The target was a Burkholderiales protein annotated as a cyclopropane-fatty-acyl-phospholipid synthase, or possibly one domain of it.

Target sequence: MIYEFKCRATGTVVMTQKVAERILAIIGKEPGSQGIILPDRMPDAIRTLEAAVEAEREAERRAKESTKEAAPEDEGEDEGAEKDRTPVVSLGQRAWPFIQMLKDAAAAEREITWGV

Starting minibinder, 75 residues: GEAVPELDAGEYSVDEMARRLRDMLRRYAGFESEREVERFVSVVRRVAEENAPRLGRLVAGVEDGELMVRLSLRQ

Computed backbone of the complex, before any changes:
Amino acid sequence: MIYEFKCRATGTVVMTQKVAERILAIIGKEPGSQGIILPDRMPDAIRTLEAAVEAEREAERRAKESTKEAAPEDEGEDEGAEKDRTPVVSLGQRAWPFIQMLKDAAAAEREITWGV
Amino acid sequence: GEAVPELDAGEYSVDEMARRLRDMLRRYAGFESEREVERFVSVVRRVAEENAPRLGRLVAGVEDGELMVRLSLRQ
């Protein structure tokens, strides 16, 4: 399922399902076929998303520290778990276009809608 | 590196924008089927065509098969 978040004043954000549902859960919306974010709720949504981005960055930083301490040089056994080498883009980079949409929509006092 | 491509829609046609997005999806989103790549590209193309005279910028973010594309309106 592809999500389309629309605002008449600022445009559209198109998202794949998993990232869209993650964002909706973070801001306290039911994942589903349709929804709306009213302008007066956008500051809270922005705050919550920005907090989630910072929490993810902190968790990522802690995981790096734990991996360095927990992986002594004798090796070898954690190679299955070493897949953190995969380039993982943080939520902050994924959420940035939507956070900007929220800020622009709030400034224009226009709602964001999605679904059929 | 991260790939956060940014396109000014006034500089590129909808077809060129779709081509660049498709290349980015194949390169960074990884291993989705060709069908899923084309499905996402077709949605973005439709949105761009619906807004074409006013379309200003496209910003994309990619993570492990997860994508977000913002199509902003220009002033």

The site centred on the target's strand and adjoining loop from Thr10 to Thr16, flanked by Ile2, Glu4 and Lys6 on one side and a helix spanning Gln93 to Asp104 on the other. The binder paired its third strand with that strand and laid its second helix alongside. Every structure and binding outcome here was predicted by computation, and none came from an assay.

## Variant 1: positions 46 and 67

With tyrosine in place of Arg46 and glutamine in place of Leu67, predicted recognition of the target deteriorated sharply relative to the starting design. Arg46 had formed a salt bridge with the target's Glu4, while Leu67 had rested against its Thr16 and hydrogen-bonded to it through the backbone. The variant could not be placed reliably, so its contacts and each mutation's share of the damage remained unknown.

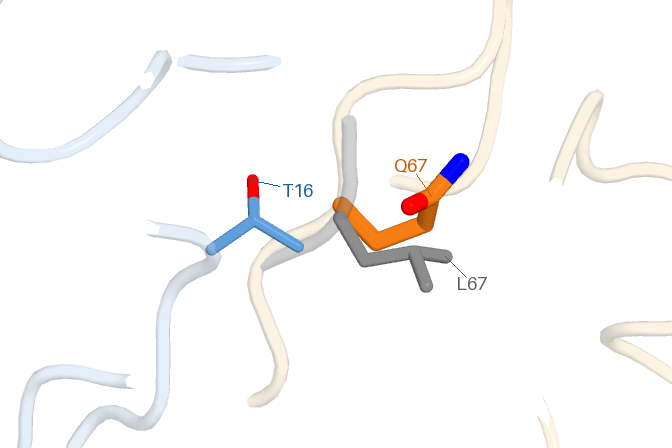
Glutamine in place of Leu67 beside the target's Thr16, with the old side chain gray, the new one orange and target residues blue. In every panel, a dashed line is a polar contact in that particular model; the description keeps to bonds found in a majority of the models.

## Variant 2: position 63

Modelled binding with glutamine in place of Glu63 was on par with that of the current lead, still the starting design. The glutamate had leaned on the target's Val89 and Arg94, whereas glutamine only grazed Ser90, Gln93 and Arg94. Neither the charge nor that packing seemed to matter much.

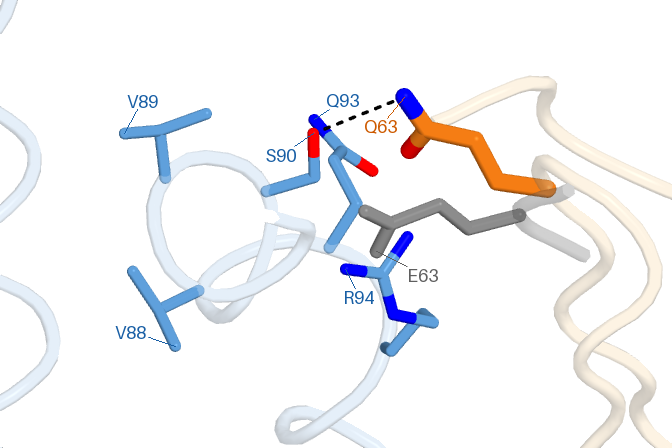
Glutamine in place of Glu63, near the target's Val89, Ser90, Gln93 and Arg94.

## Variant 3: position 2

As long as it carried serine in place of Glu2, the binder was expected to track the current lead closely. The shorter side chain kept only a trace of the contact with the target's Gln93, suggesting that this loop contact contributed little.

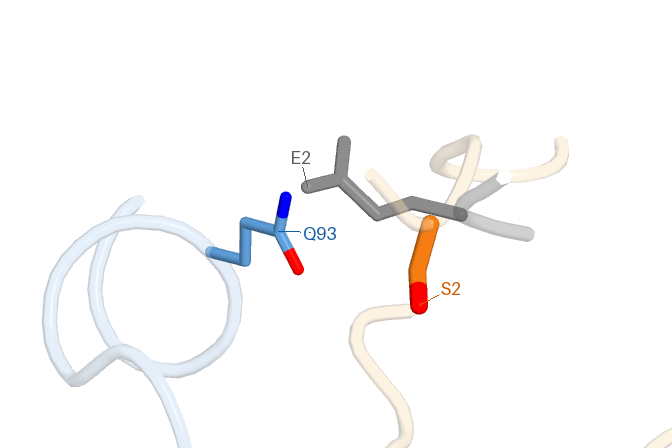
Serine in place of Glu2, beside the target's Gln93.

## Variant 4: position 61

The variant with valine in place of Gly61 outperformed the current lead in predicted binding and replaced it. Glycine had scarcely reached the target's Arg94, but valine lay against Gln93, Arg94 and Pro97. A side chain here probably filled space between the binder's second strand and the target helix. The binder's Glu66 also gained a hydrogen bond to the backbone of the target's Lys18.

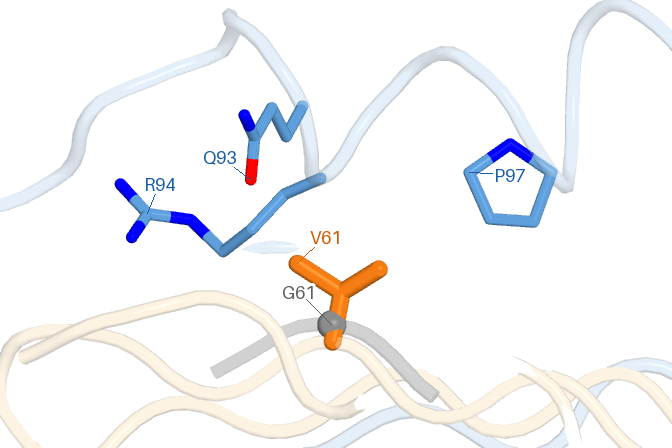
Valine in place of Gly61, with the target's Gln93, Arg94 and Pro97.

## Variant 5: positions 43 and 67

What tyrosine in place of Val43 and glutamine in place of Leu67 produced was far weaker computed binding. Tyrosine kept valine's contacts with the target's Ile2, Glu4 and Val14 and added a hydrogen bond to Glu4, but the binder's Arg46 lost its salt bridge to that residue. Gln67 stayed paired with the target's Thr16, though another backbone hydrogen bond to it disappeared. The ring may have displaced Arg46, but either mutation could have been responsible.

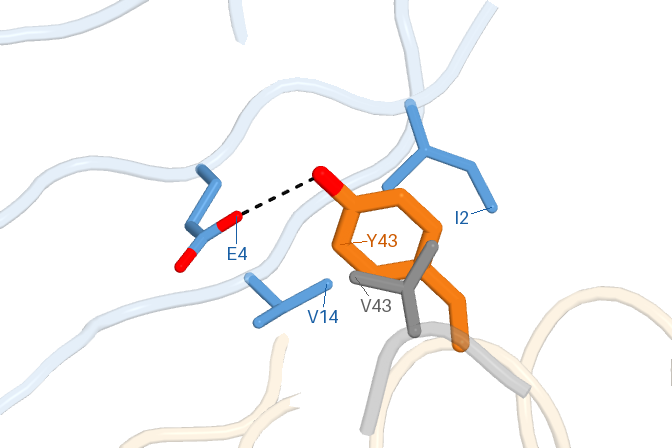
Tyrosine in place of Val43, with the target's Ile2, Glu4 and Val14.

## Variant 6: position 68

With tyrosine in place of Met68, predicted recognition deteriorated greatly. From the third strand, methionine had reached among the target's Val13, Met15, Arg94, Pro97 and Phe98. Tyrosine picked up Val19 but lost Val13 and Phe98, as though a rigid ring with a polar tip could not follow the flexible methionine into this largely hydrophobic pocket.

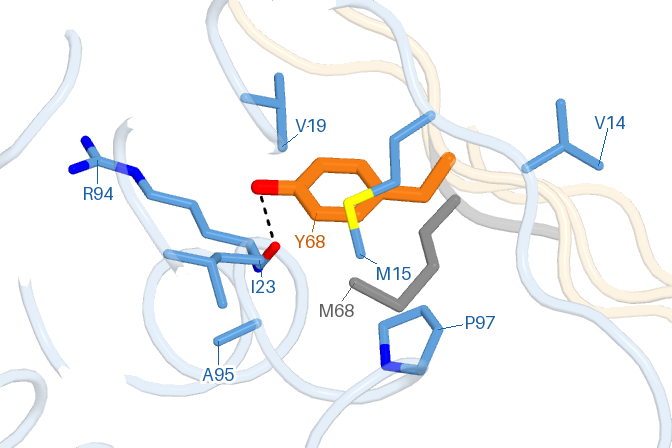
Tyrosine in place of Met68, among target residues including Met15, Val19, Arg94 and Pro97.

## Variant 7: position 69

Computed binding with isoleucine in place of Val69 was worse than that of the current lead. Backbone pairing with the target's Val14 survived, but the binder's Phe40 came away from Val14 and Met15, and its Glu63 from the target's Arg94. The extra methyl group may have crowded the binder's helix.

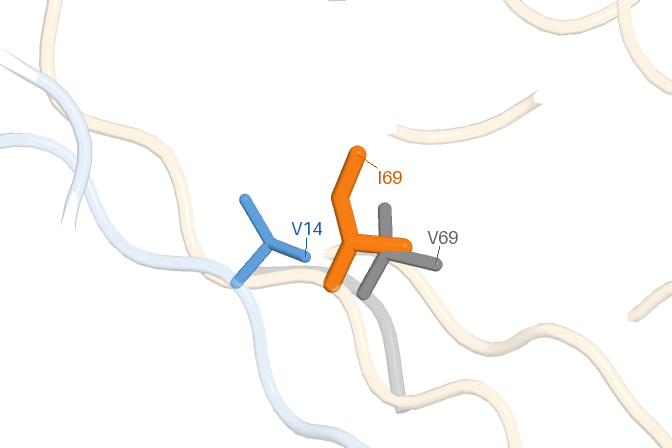
Isoleucine in place of Val69, opposite the target's Val14.

## Variant 8: position 72

Carrying tyrosine in place of Ser72, the binder was expected to underperform the current lead. Both side chains merely brushed the target's Thr10. The binder's Leu73, however, lost its backbone pairing with Thr10, and although its Arg70 gained a bond to that backbone, the end of the paired strands had probably loosened.

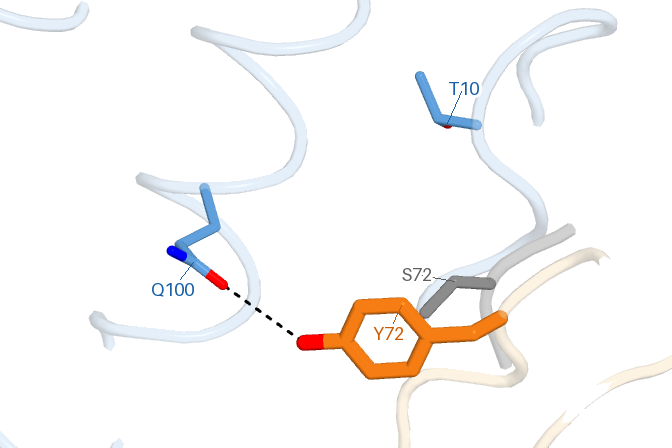
Tyrosine in place of Ser72, near the target's Thr10 and Gln100.

## Variant 9: positions 2 and 62

The variant with proline in place of Glu2 and tryptophan in place of Val62 outperformed the current lead in modelled binding, and both mutations were carried forward. Neither position held a lasting contact with the target before or after. The binder's Arg70 gained a hydrogen bond to the target's Thr10, while its Glu63 lost a salt bridge to the target's Arg94, but these shifts did not clearly explain the gain.

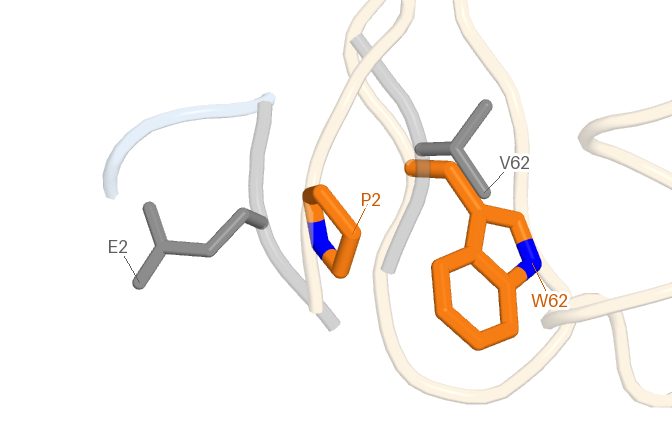
Proline in place of Glu2 and tryptophan in place of Val62, with the old binder laid onto the new pose and no target residue close enough to draw.

## Variant 10: positions 10 and 67

Serine in place of Gly10 and valine in place of Leu67 produced tighter predicted binding, and this variant became the current lead. The binder's loop position 10 stayed clear of the target, and Val67 kept leucine's backbone bonds to the target's Thr16. Valine's preference for strands may have steadied the pairing, but its effect was not separated from serine's.

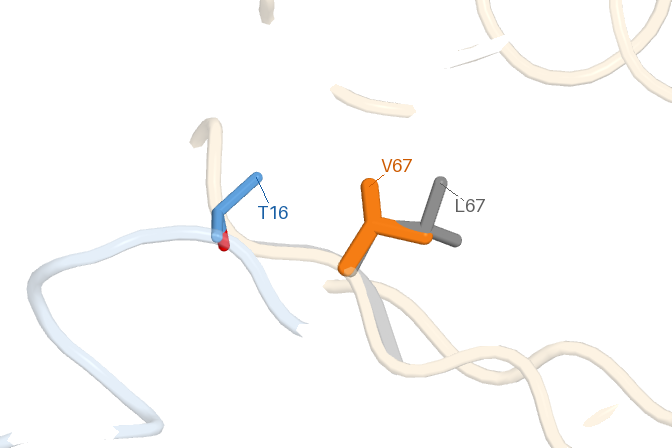
Valine in place of Leu67, beside the target's Thr16.

## Variant 11: positions 3 and 64

With leucine in place of Ala3 and threonine in place of Asp64, predicted recognition continued essentially unaltered. Neither loop position engaged the target in either form, and a new contact between the binder's Glu63 and the target's Val89 brought no evident benefit.

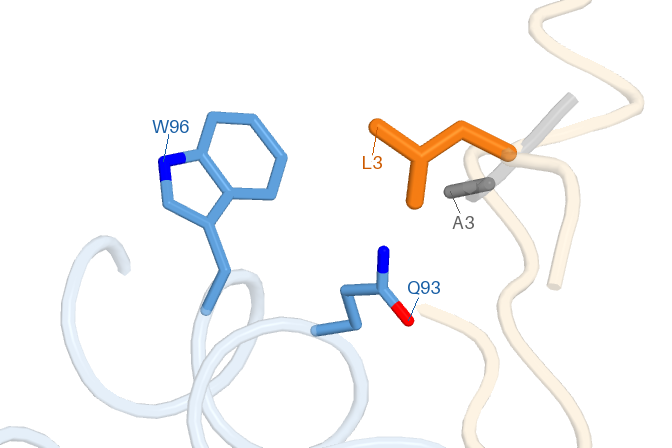
Leucine in place of Ala3, with the target's Gln93 and Trp96.

## Variant 12: position 47

Modelled binding with isoleucine in place of Val47 matched that of the current lead. This helix position still covered the target's Thr12 and now reached Glu4 too. There was apparently room for a larger side chain but little reward, and valine stayed.

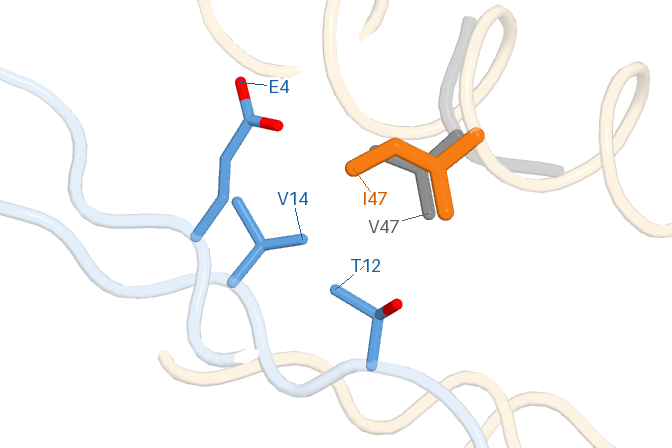
Isoleucine in place of Val47, with the target's Glu4, Thr12 and Val14.

## Variant 13: positions 50 and 67

As long as it included phenylalanine in place of Glu50 and leucine in place of Val67, the binder was expected to trail the current lead. Phenylalanine gave up the glutamate's faint contact with the target's Lys6, while leucine preserved the backbone bonds to its Thr16. The result fitted a preference for Val67, though removing a negative charge near a lysine could also have hurt.

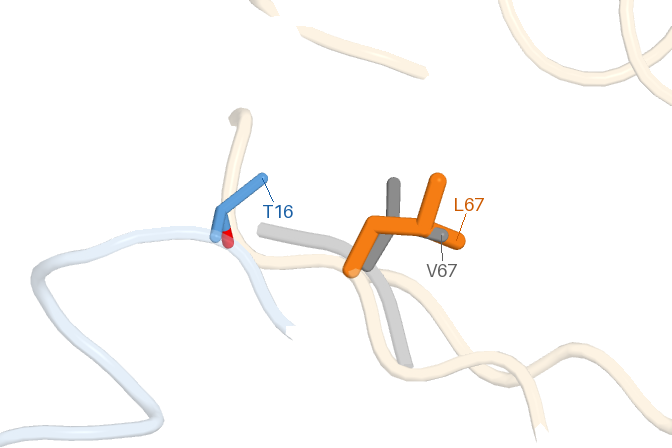
Leucine in place of Val67, beside the target's Thr16.

## Variant 14: positions 6 and 59

The variant with aspartate in place of Glu6 and glutamate in place of Val59 paralleled the current lead in computed binding. Val59 had rested on the target's Trp96 and Glu6 had skimmed it. Both contacts vanished, suggesting that this tryptophan was peripheral.

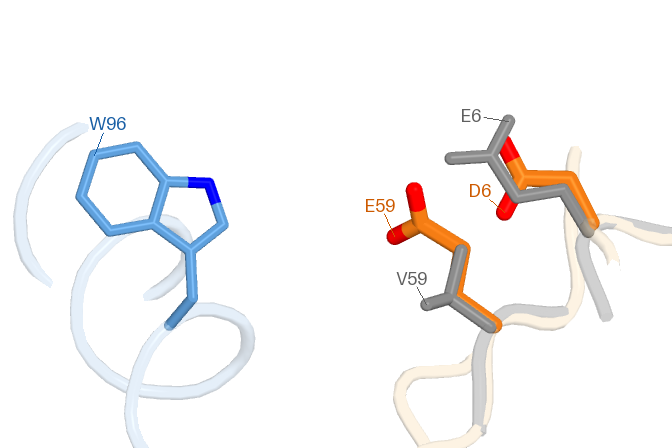
Glutamate in place of Val59 and aspartate in place of Glu6, with the target's Trp96.

## Variant 15: positions 61 and 66

Glutamate in place of Val61 and aspartate in place of Glu66 left predicted binding about the same. Glu61 kept valine's contacts with the target's Arg94 and Pro97 and added Gln93, so having a side chain there perhaps mattered more than its hydrophobicity. Asp66 stayed on the target's Val19 and exchanged Lys18 for Arg94.

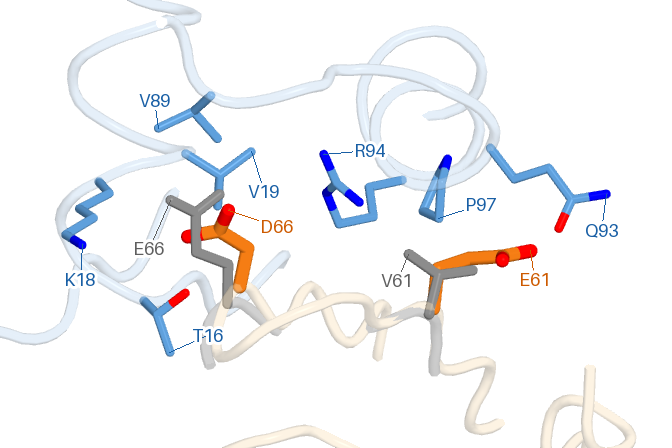
Aspartate in place of Glu66 and glutamate in place of Val61, near the target's Lys18, Val19, Gln93, Arg94 and Pro97.

## Variant 16: position 2

With tyrosine in place of Pro2, modelled recognition carried on much as before. The ring reached the target's Gln93, which proline had not, but as with the earlier serine, contact there seemed to count for little.

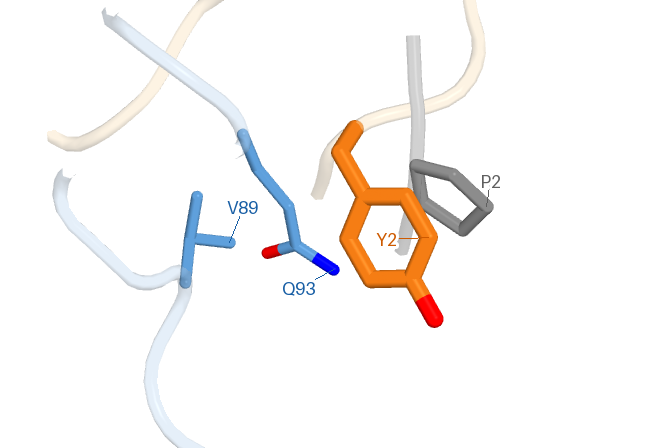
Tyrosine in place of Pro2, near the target's Val89 and Gln93.

## Variant 17: positions 51 and 67

Predicted binding with threonine in place of Asn51 and histidine in place of Val67 fell below that of the current lead. Threonine lost a glancing contact with the target's Thr12. Histidine kept the backbone bonds to the target's Thr16 and leaned against it, while the binder's Phe31 and Phe40 left Thr16 and Met15 respectively. The imidazole may have crowded those rings, though it was not tested alone.

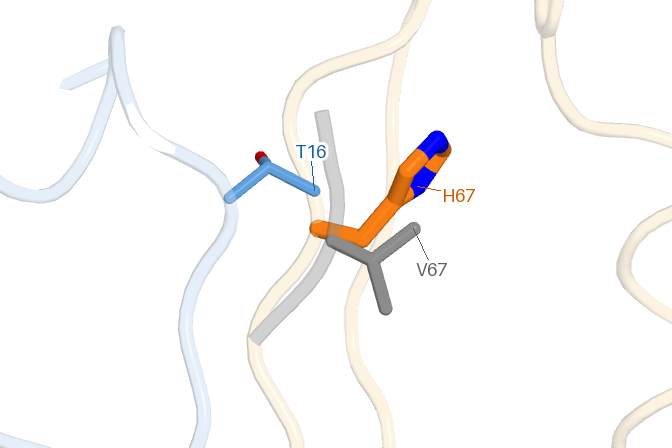
Histidine in place of Val67, beside the target's Thr16.

## Variant 18: positions 40 and 63

Carrying arginine in place of Phe40 and tryptophan in place of Glu63, the binder was expected to fall far short of the current lead. No dependable model of the complex emerged. Phe40 had covered the target's Ile2, Val14, Met15 and Thr16, whereas Glu63 had made only marginal contacts. A charge on that mostly nonpolar patch seemed the likelier cause, but the bulky tryptophan could not be excluded.

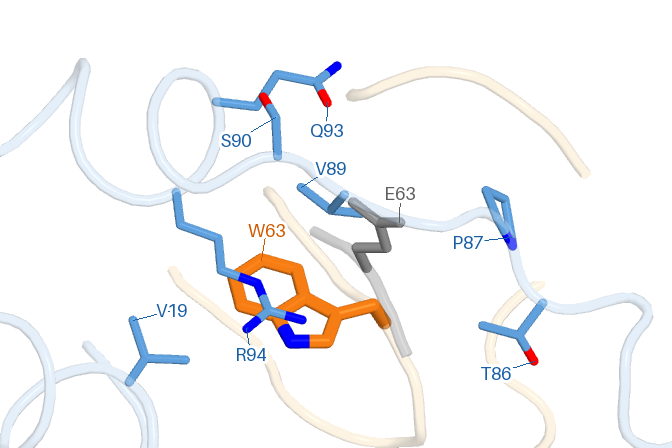
Tryptophan in place of Glu63, among target residues including Val89, Ser90, Gln93 and Arg94.

## Variant 19: positions 68 and 73

The variant with arginine in place of Met68 and isoleucine in place of Leu73 greatly underperformed the current lead in computed binding. Like tyrosine before it, arginine lost the target's Val13 and Phe98, and it also brought a positive charge close to Arg94. Ile73 still touched the target's Thr10 and Gly11 but lost the backbone pairing with Thr10, so both mutations may have contributed.

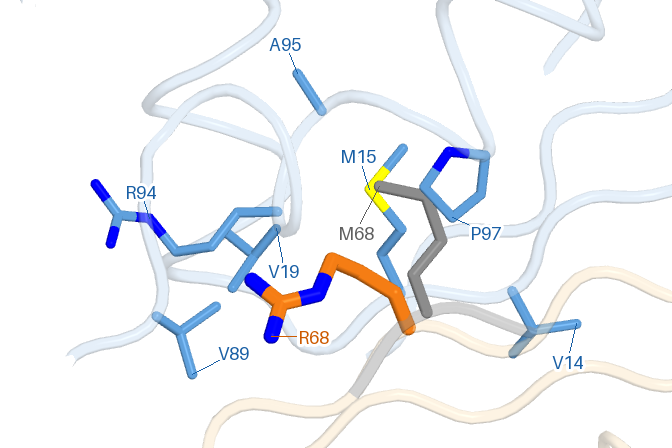
Arginine in place of Met68, among target residues including Met15, Val19 and Arg94.

## The resulting design

The best design was variant 10, predicted to bind far better than the start. It carried proline in place of Glu2, serine in place of Gly10, valine in place of Gly61, tryptophan in place of Val62 and valine in place of Leu67.

Final sequence: GPAVPELDASEYSVDEMARRLRDMLRRYAGFESEREVERFVSVVRRVAEENAPRLGRLVAVWEDGEVMVRLSLRQ

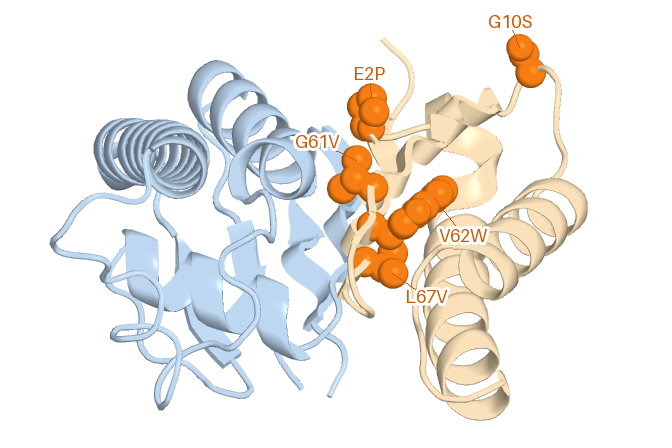
The whole final complex, with the target pale blue, the binder pale orange and the side chains that differ from the start as orange spheres.

## What the target wanted

The predictions favored a binder strand paired through positions 67, 69, 71 and 73 with the target's Thr16, Val14, Thr12 and Thr10. Along it they preferred valine to isoleucine at 69, serine to tyrosine at 72 and, less certainly, valine at 67. They favored a flexible, nonpolar methionine at 68, reaching the target's Val13 and Phe98, and a side chain at 61, valine or apparently glutamate, against its Arg94 and Pro97.

The best models also kept the binder's aromatic Phe40 and compact Val43 over the patch around the target's Ile2, and its Arg46 and Arg70 in salt bridges with the target's Glu4 and Asp104, although none of these was tested alone. Contacts at the rim, from binder positions 2, 59 and 63, appeared dispensable. The predictions argued against a polar ring or, probably, a positive charge at 68, and against added bulk that disturbed the strand pairing or the helix beside it.